# Design review: a minibinder against molybdopterin-guanine dinucleotide biosynthesis protein A

The target was molybdopterin-guanine dinucleotide biosynthesis protein A from an unclassified Bacteroidota bacterium.

Target sequence: MKHLIVKIKSVTVPELYKISILFDDGKKQTIDLESILFGPLYGPLKDAKLFKQVQVDPEVTTVVWPNGADFDPATLYNWSKYESELKERASKWL

Starting binder: SIEELIKKYPNPPRLFLAIYFIIEKKGLDPDKYFSGINLNGAFLTPEEREKEINKLRKVYELIQ

Computed backbone of the complex, before any changes:
Amino acid sequence: MKHLIVKIKSVTVPELYKISILFDDGKKQTIDLESILFGPLYGPLKDAKLFKQVQVDPEVTTVVWPNGADFDPATLYNWSKYESELKERASKWL
Amino acid sequence: SIEELIKKYPNPPRLFLAIYFIIEKKGLDPDKYFSGINLNGAFLTPEEREKEINKLRKVYELIQ
Repeated sequence: MKHLIVKIKSVTVPELYKISILFDDGKKQTIDLESILFGPLYGPLKDAKLFKQVQVDPEVTTVVWPNGADFDPATLYNWSKYESELKERASKWL
Repeated sequence: SIEELIKKYPNPPRLFLAIYFIIEKKGLDPDKYFSGINLNGAFLTPEEREKEINKLRKVYELIQ
């Protein structure tokens, strides 16, 4: 199966629970993560201080938070394709 | 070693990417090694995450 490989050049936090991403092909995307911040790894990201510490891991060129939460860039690149499924799965942590 | 890589990248997305790039660097076709891997780790239970990590461990062992 072919996997989309894109690299993230930069990430910023324009609003709480949103990340703005510049991909290496020049595409820019703002993604709202609020609906998926559940579970033992991603739930702690609801804390604003932790959420704002996202950065690009230069060795693998994707986003990571200090607690090790991360994403595949392909998921973020195609967020609209995955958002419904991710949101449904996240809700089981309620 | 794979255990060092998993220690550095304990969640599937970055572990996958690290292994993907190792395969590329070896001149192999990474698309031939990964099937059925769930990289939507935001919602994996600890048990589901361990299963995905084990799939990735198996890929790493195949390319050694």

All structures and binding effects described here were computed, not measured.

## The loop before the binder's fourth helix

The first variant changed binder Leu44 to Pro, at a loop position that only grazed target Arg89 and Trp93. Its predicted grip neither tightened nor loosened, so the starting design remained the baseline, the best design so far. Proline brushed the same residues just as lightly, suggesting that the leucine had contributed little.

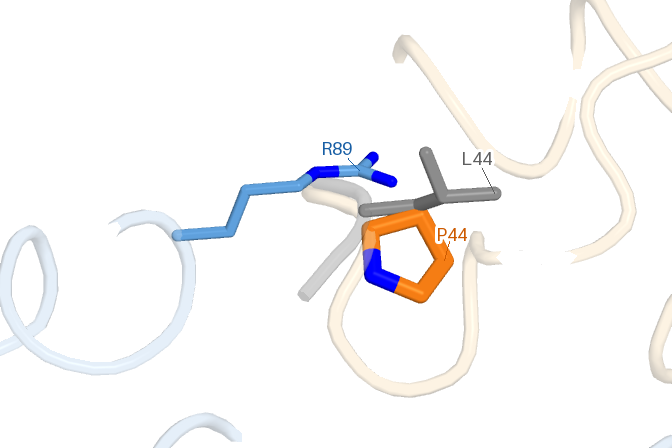
Leu44 to Pro beside target Arg89, with the old side chain gray, the new one orange and target residues blue. Only one of the repeated predictions is pictured each time, with dashes for its possible hydrogen bonds; the discussion ignores those that don't recur across predictions.

The next variant combined Asp31 to Gln, in the third helix, with Asn40 to Leu, in the loop. Asp31 had rested on target Lys2, while Asn40 had hydrogen-bonded to target Thr75 and touched Leu86. Against the baseline, predicted binding was equivalent, and neither mutation was kept. Gln31 also reached target His3, and Leu40 traded the hydrogen bond for packing against target Tyr82, Glu85 and Leu86. Gains and losses may have cancelled.

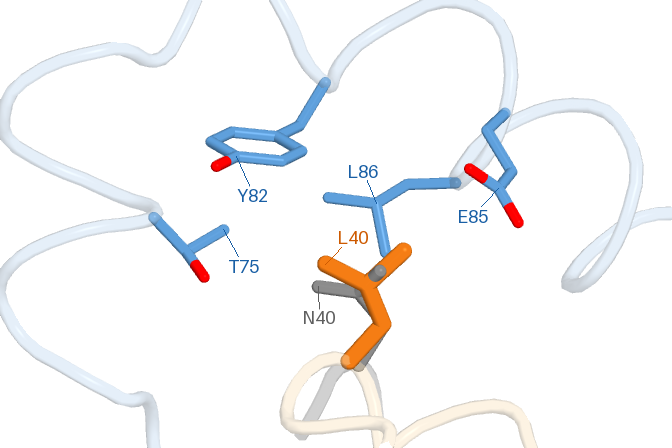
Asn40 to Leu among target Thr75, Tyr82, Glu85 and Leu86.

Leu44 to Pro was then paired with Thr45 to Asp. The leucine had skimmed target Arg89 and Trp93, and the threonine had lain against Trp93. Swapped into the baseline, the pair boosted predicted binding and was carried forward. Pro44 now settled onto target Arg89, Ala90 and Trp93, while Asp45 kept the Trp93 contact. The binder's Gly41 backbone gained a hydrogen bond to target Arg89 and its Pro46 met target Pro40, although its Glu48 lost a salt bridge to Arg89. The loop appeared to have reseated. Proline alone had not helped, but aspartate was never tested alone, so the gain belonged to the pair.

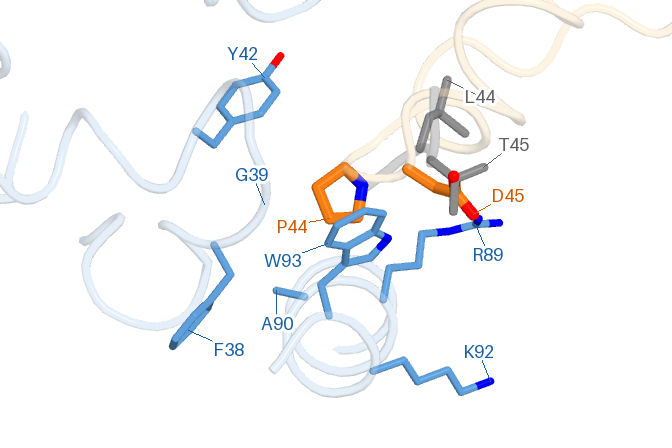
Leu44 to Pro and Thr45 to Asp near target Tyr42, Arg89, Ala90 and Trp93.

Asn40 to Gln came with Gly41 to Lys. Asn40 had contacted target Thr75 and Leu86, and the Gly41 backbone had bonded to target Arg89. With these mutations, the binder was predicted to hold the target far less firmly, and both were dropped. The model could not place this variant reliably, leaving no contacts to interpret. The loop may have needed glycine's backbone freedom, though either mutation could have been responsible.

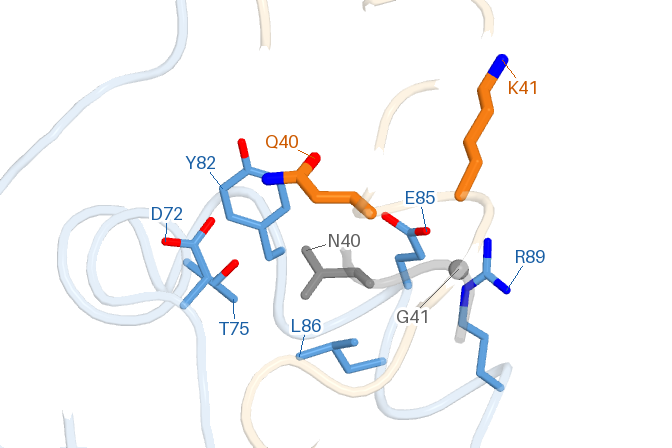
Asn40 to Gln and Gly41 to Lys, laid onto the baseline's pose near target Thr75, Leu86 and Arg89.

## Around the target's Val60, Phe71 and Leu86

Tyr9 to Arg altered the binder's first loop, where the tyrosine had hydrogen-bonded to target Glu59 and leaned on Val60. The modelled grip loosened, and tyrosine stayed. Arg9 formed salt bridges with target Asp57 and Glu59 and still touched Val60. Exposed charge pairs compete with water, so they may not have made up for losing a rigid ring beside the valine.

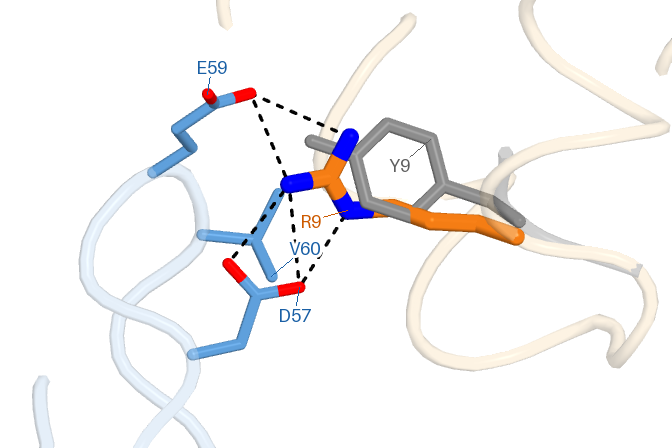
Tyr9 to Arg beside target Asp57, Glu59 and Val60.

Phe43 to Arg replaced a loop residue nestled among target Ile36, Tyr42, Leu86 and Ala90. Compared with the baseline, predicted binding was weaker, and the mutation was discarded. Arg43 lay against target Tyr42 and Phe71 but left the aliphatic residues. This largely nonpolar pocket probably suited an aromatic ring better than a charged group.

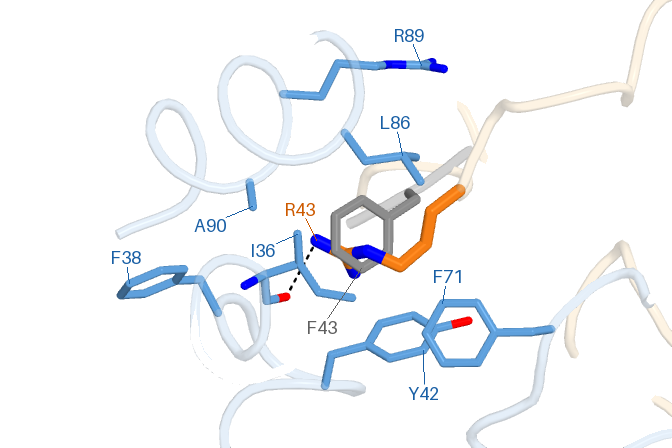
Phe43 to Arg among target Ile36, Tyr42, Phe71, Leu86 and Ala90.

Pro13 to Arg and Ala18 to Phe both fell in the second helix. Pro13 had sat against target Asp70, Phe71 and Asp72, whereas Ala18 had scarcely reached target Val60. Introduced together, they severely impaired predicted binding and were not kept. No dependable pose emerged. Both put a large side chain in place of a compact one, so crowding was plausible, but their effects could not be separated.

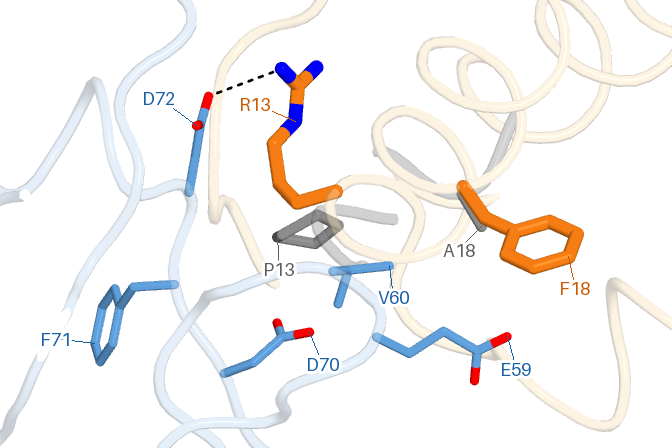
Pro13 to Arg and Ala18 to Phe near target Val60, Asp70, Phe71 and Asp72.

## The target's Thr75 to Arg89 surface

Asn40 to Ile removed the binder amide that had bonded to target Thr75 and touched Leu86. With this mutation, the binder held the target more firmly in the model, and the variant became the baseline. Ile40 packed against target Thr75, Tyr82, Glu85 and Leu86, and its backbone bonded to Arg89. Covering this surface with a nonpolar group seemed worth more than the original hydrogen bond. Leucine had brought no gain, but it had missed Thr75 and was tested with another mutation on an earlier baseline.

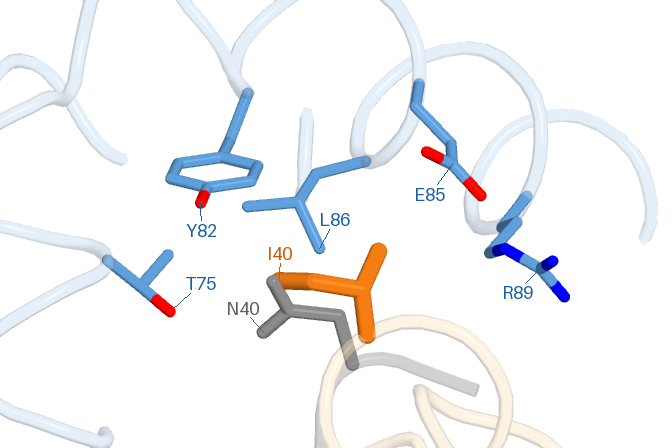
Asn40 to Ile among target Thr75, Tyr82, Glu85, Leu86 and Arg89.

Ile40 to Thr was combined with Gly41 to Tyr. The isoleucine had covered the surface just described, and both residues had offered backbone hydrogen bonds to target Arg89. The predicted grip loosened sharply, so the baseline stood. Thr40 touched only target Tyr82, and Tyr41 leaned on Arg89, with the backbone bonds gone. Reduced packing, a distorted loop or both could have explained the loss.

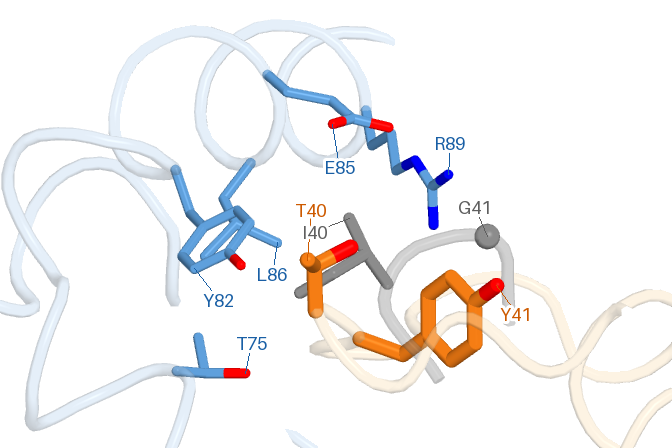
Ile40 to Thr and Gly41 to Tyr beside target Thr75, Tyr82, Glu85, Leu86 and Arg89.

## The binder's second helix and nearby sites

Arg14 to His came with Phe21 to Tyr. Arg14 had stretched across target Val60, Thr62 and Val64, forming salt bridges with Asp57 and Asp70, while Phe21 had touched target Ile5 and Val60. Relative to the baseline, predicted binding was much weaker, and the pair was dropped. His14 retained the packing and hydrogen-bonded to target Asp70, but formed no salt bridges. Tyr21 kept its neighbors and added target Lys7. The missing charge was the likelier cause, though this variant did not isolate it.

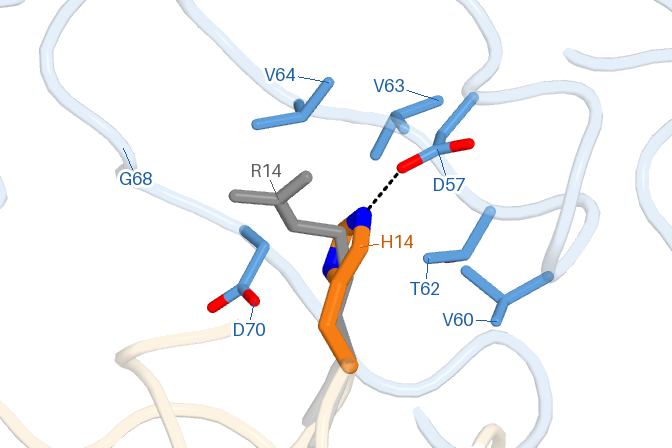
Arg14 to His among target Asp57, Val60, Thr62, Val64 and Asp70.

Tyr20 to Trp was paired with Pro46 to Leu, at the start of the fourth helix. Tyr20 had rested on target Ile5, and Pro46 on target Pro40 and Trp93. Placed in the baseline, these mutations greatly impaired predicted binding and were set aside. Trp20 added target His3, but Leu46 left Pro40 and only grazed Trp93. Binder Ile40 also lost target Thr75 and Glu85. Proline may have been holding the adjacent loop in shape, although the bulkier tryptophan could also have shifted the fit.

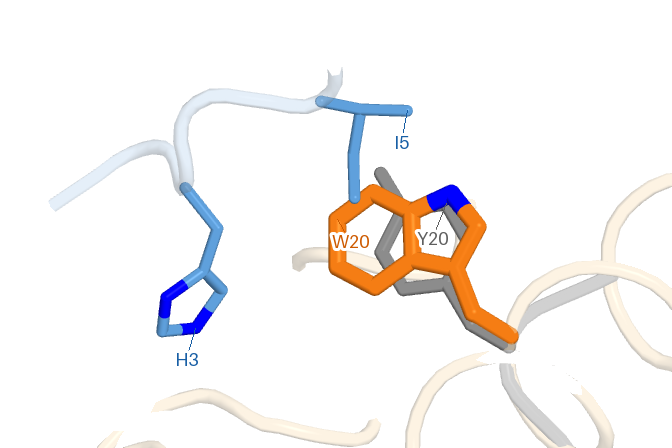
Tyr20 to Trp beside target His3 and Ile5.

Another variant joined Asn11 to Lys, in the first loop, with Pro46 to Phe. Asn11 had touched target Leu41 and hydrogen-bonded to Tyr42 and Asp70, while Pro46 had met target Pro40 and Trp93. With both mutations, the binder was expected to hold the target far less firmly, and neither was retained. Lys11 kept only the Leu41 contact, Phe46 found no stable partner, and binder Arg14 lost its backbone bond to target Asp70. Either the disrupted hydrogen bonds or the missing proline could have accounted for this.

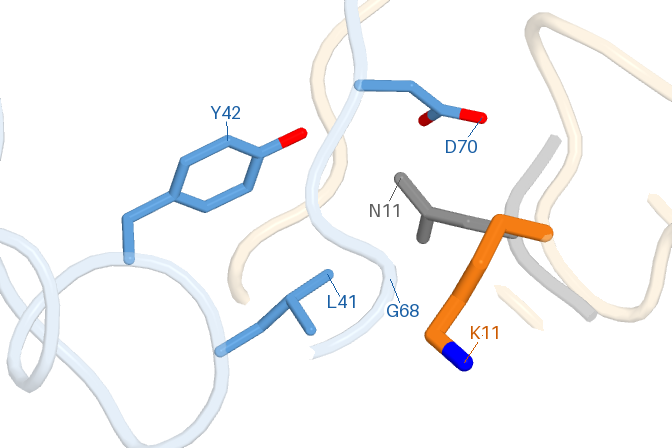
Asn11 to Lys near target Leu41, Tyr42 and Asp70.

Leu17 to Val shortened a second-helix side chain that had reached target Val60, Thr62 and Pro73. The computed grip loosened greatly, and leucine stayed. Val17 touched only Val60, and binder Phe21 lost target Ile5. Valine was probably too short to fill the space, and its branching is also less suited to a helix.

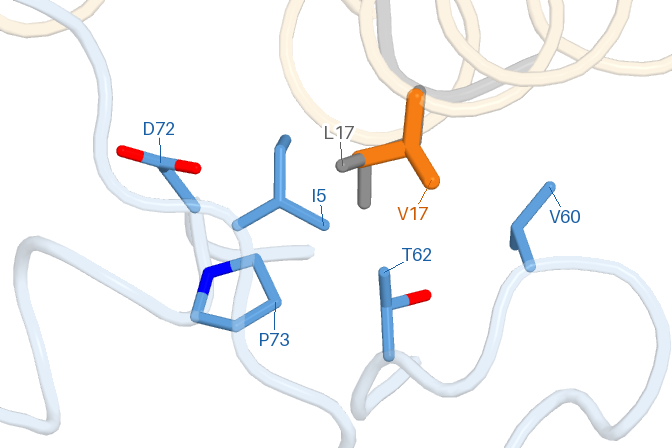
Leu17 to Val beside target Val60, Thr62 and Pro73.

## The binder's periphery and central helix

Phe34 to Leu, in the third helix, accompanied Gly36 to Asp, in the following loop. Neither original residue had made lasting contact with the target. Against the baseline, predicted binding was stronger, and both mutations were carried forward. The new residues also stayed clear of the target. Elsewhere, binder Asp31 gained a hydrogen bond to the backbone of target His3, and binder Phe21 lost target Val60. These contacts did not readily explain the gain, which may have come from the binder's own fold.

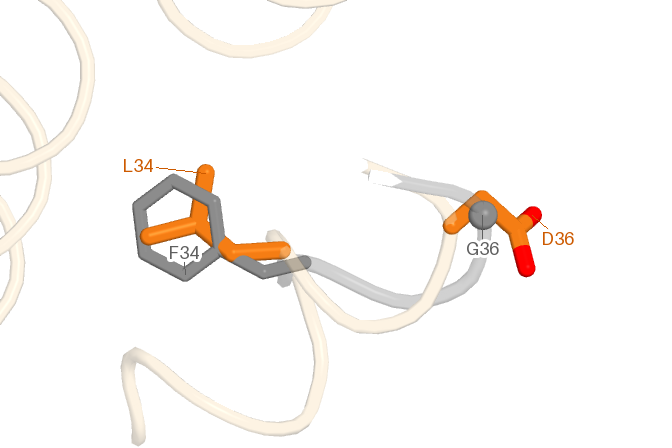
Phe34 to Leu and Gly36 to Asp, with no target residue close enough to be drawn.

Arg14 to Met removed the charge that had bridged target Asp57 and Asp70. Swapped into the baseline, it severely impaired predicted binding and was rejected. The binder adopted a different pose, with Met14 against target Trp79 and Tyr82. Since neither methionine nor histidine had supplied the salt bridges, the arginine's charge appeared important for anchoring the binder.

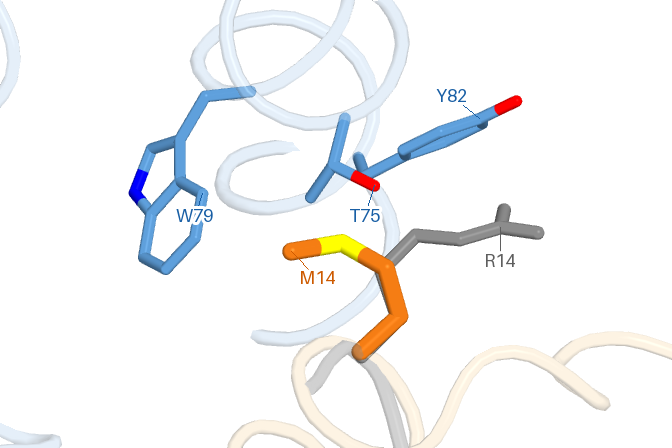
Arg14 to Met near target Thr75, Trp79 and Tyr82, with the old binder laid onto the new pose.

Leu17 to Val was combined with Arg49 to Leu, in the fourth helix. Leu17 had packed against target Val60, Thr62 and Pro73, while Arg49 had only brushed target Leu41. With this pair, the binder held the target much less firmly in the model, and the baseline was unchanged. Val17 again reached only Val60, and Leu49 had no persistent contact. Valine alone had already caused a large predicted loss, so the effect of Leu49 remained unclear.

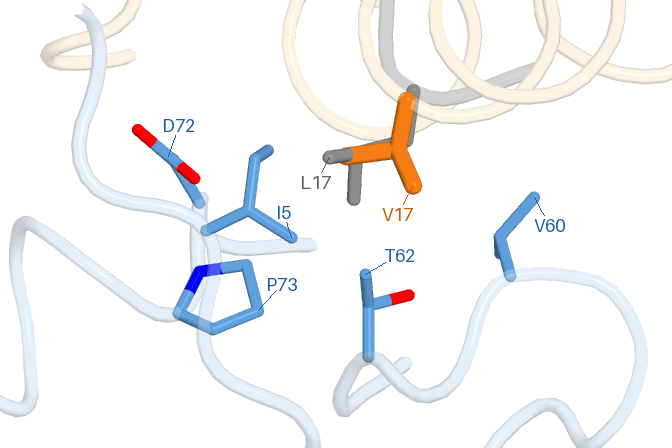
Leu17 to Val near target Ile5, Val60, Thr62 and Pro73.

## The resulting interface

The best design carried Phe34 to Leu, Gly36 to Asp, Asn40 to Ile, Leu44 to Pro and Thr45 to Asp. It was predicted to bind far better than the starting design, with a confidently modelled interface.

Final binder: SIEELIKKYPNPPRLFLAIYFIIEKKGLDPDKYLSDINLIGAFPDPEEREKEINKLRKVYELIQ

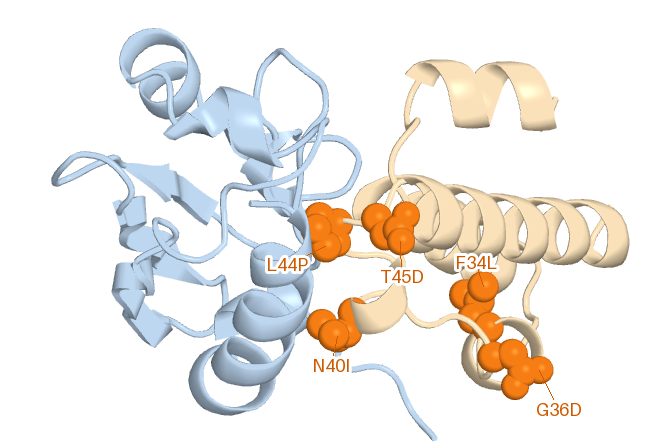
The final complex, with the target pale blue, the binder pale orange and the side chains that differ from the start as orange spheres.

The predictions favored a charged anchor flanked by well-fitted nonpolar groups. On the binder, that meant Arg14 between target Asp57 and Asp70, Leu17 long enough to reach target Thr62 and Pro73, and Tyr9 against target Glu59 and Val60. In the long loop, they favored Ile40 over target Thr75, Tyr82 and Leu86, and aromatic Phe43 in the pocket lined by target Ile36, Tyr42, Leu86 and Ala90. Binder Pro44 with Asp45 suited the target's Trp93 region, and Leu34 with Asp36 helped away from the interface.

Less directly, from paired mutations, the predictions supported keeping the binder's hydrogen-bonding Asn11, compact Pro13 and Ala18, flexible Gly41 and rigid Pro46. They disfavored removing the charge at position 14, shortening position 17, and replacing the ring at position 9 or 43 with arginine, even where new salt bridges formed.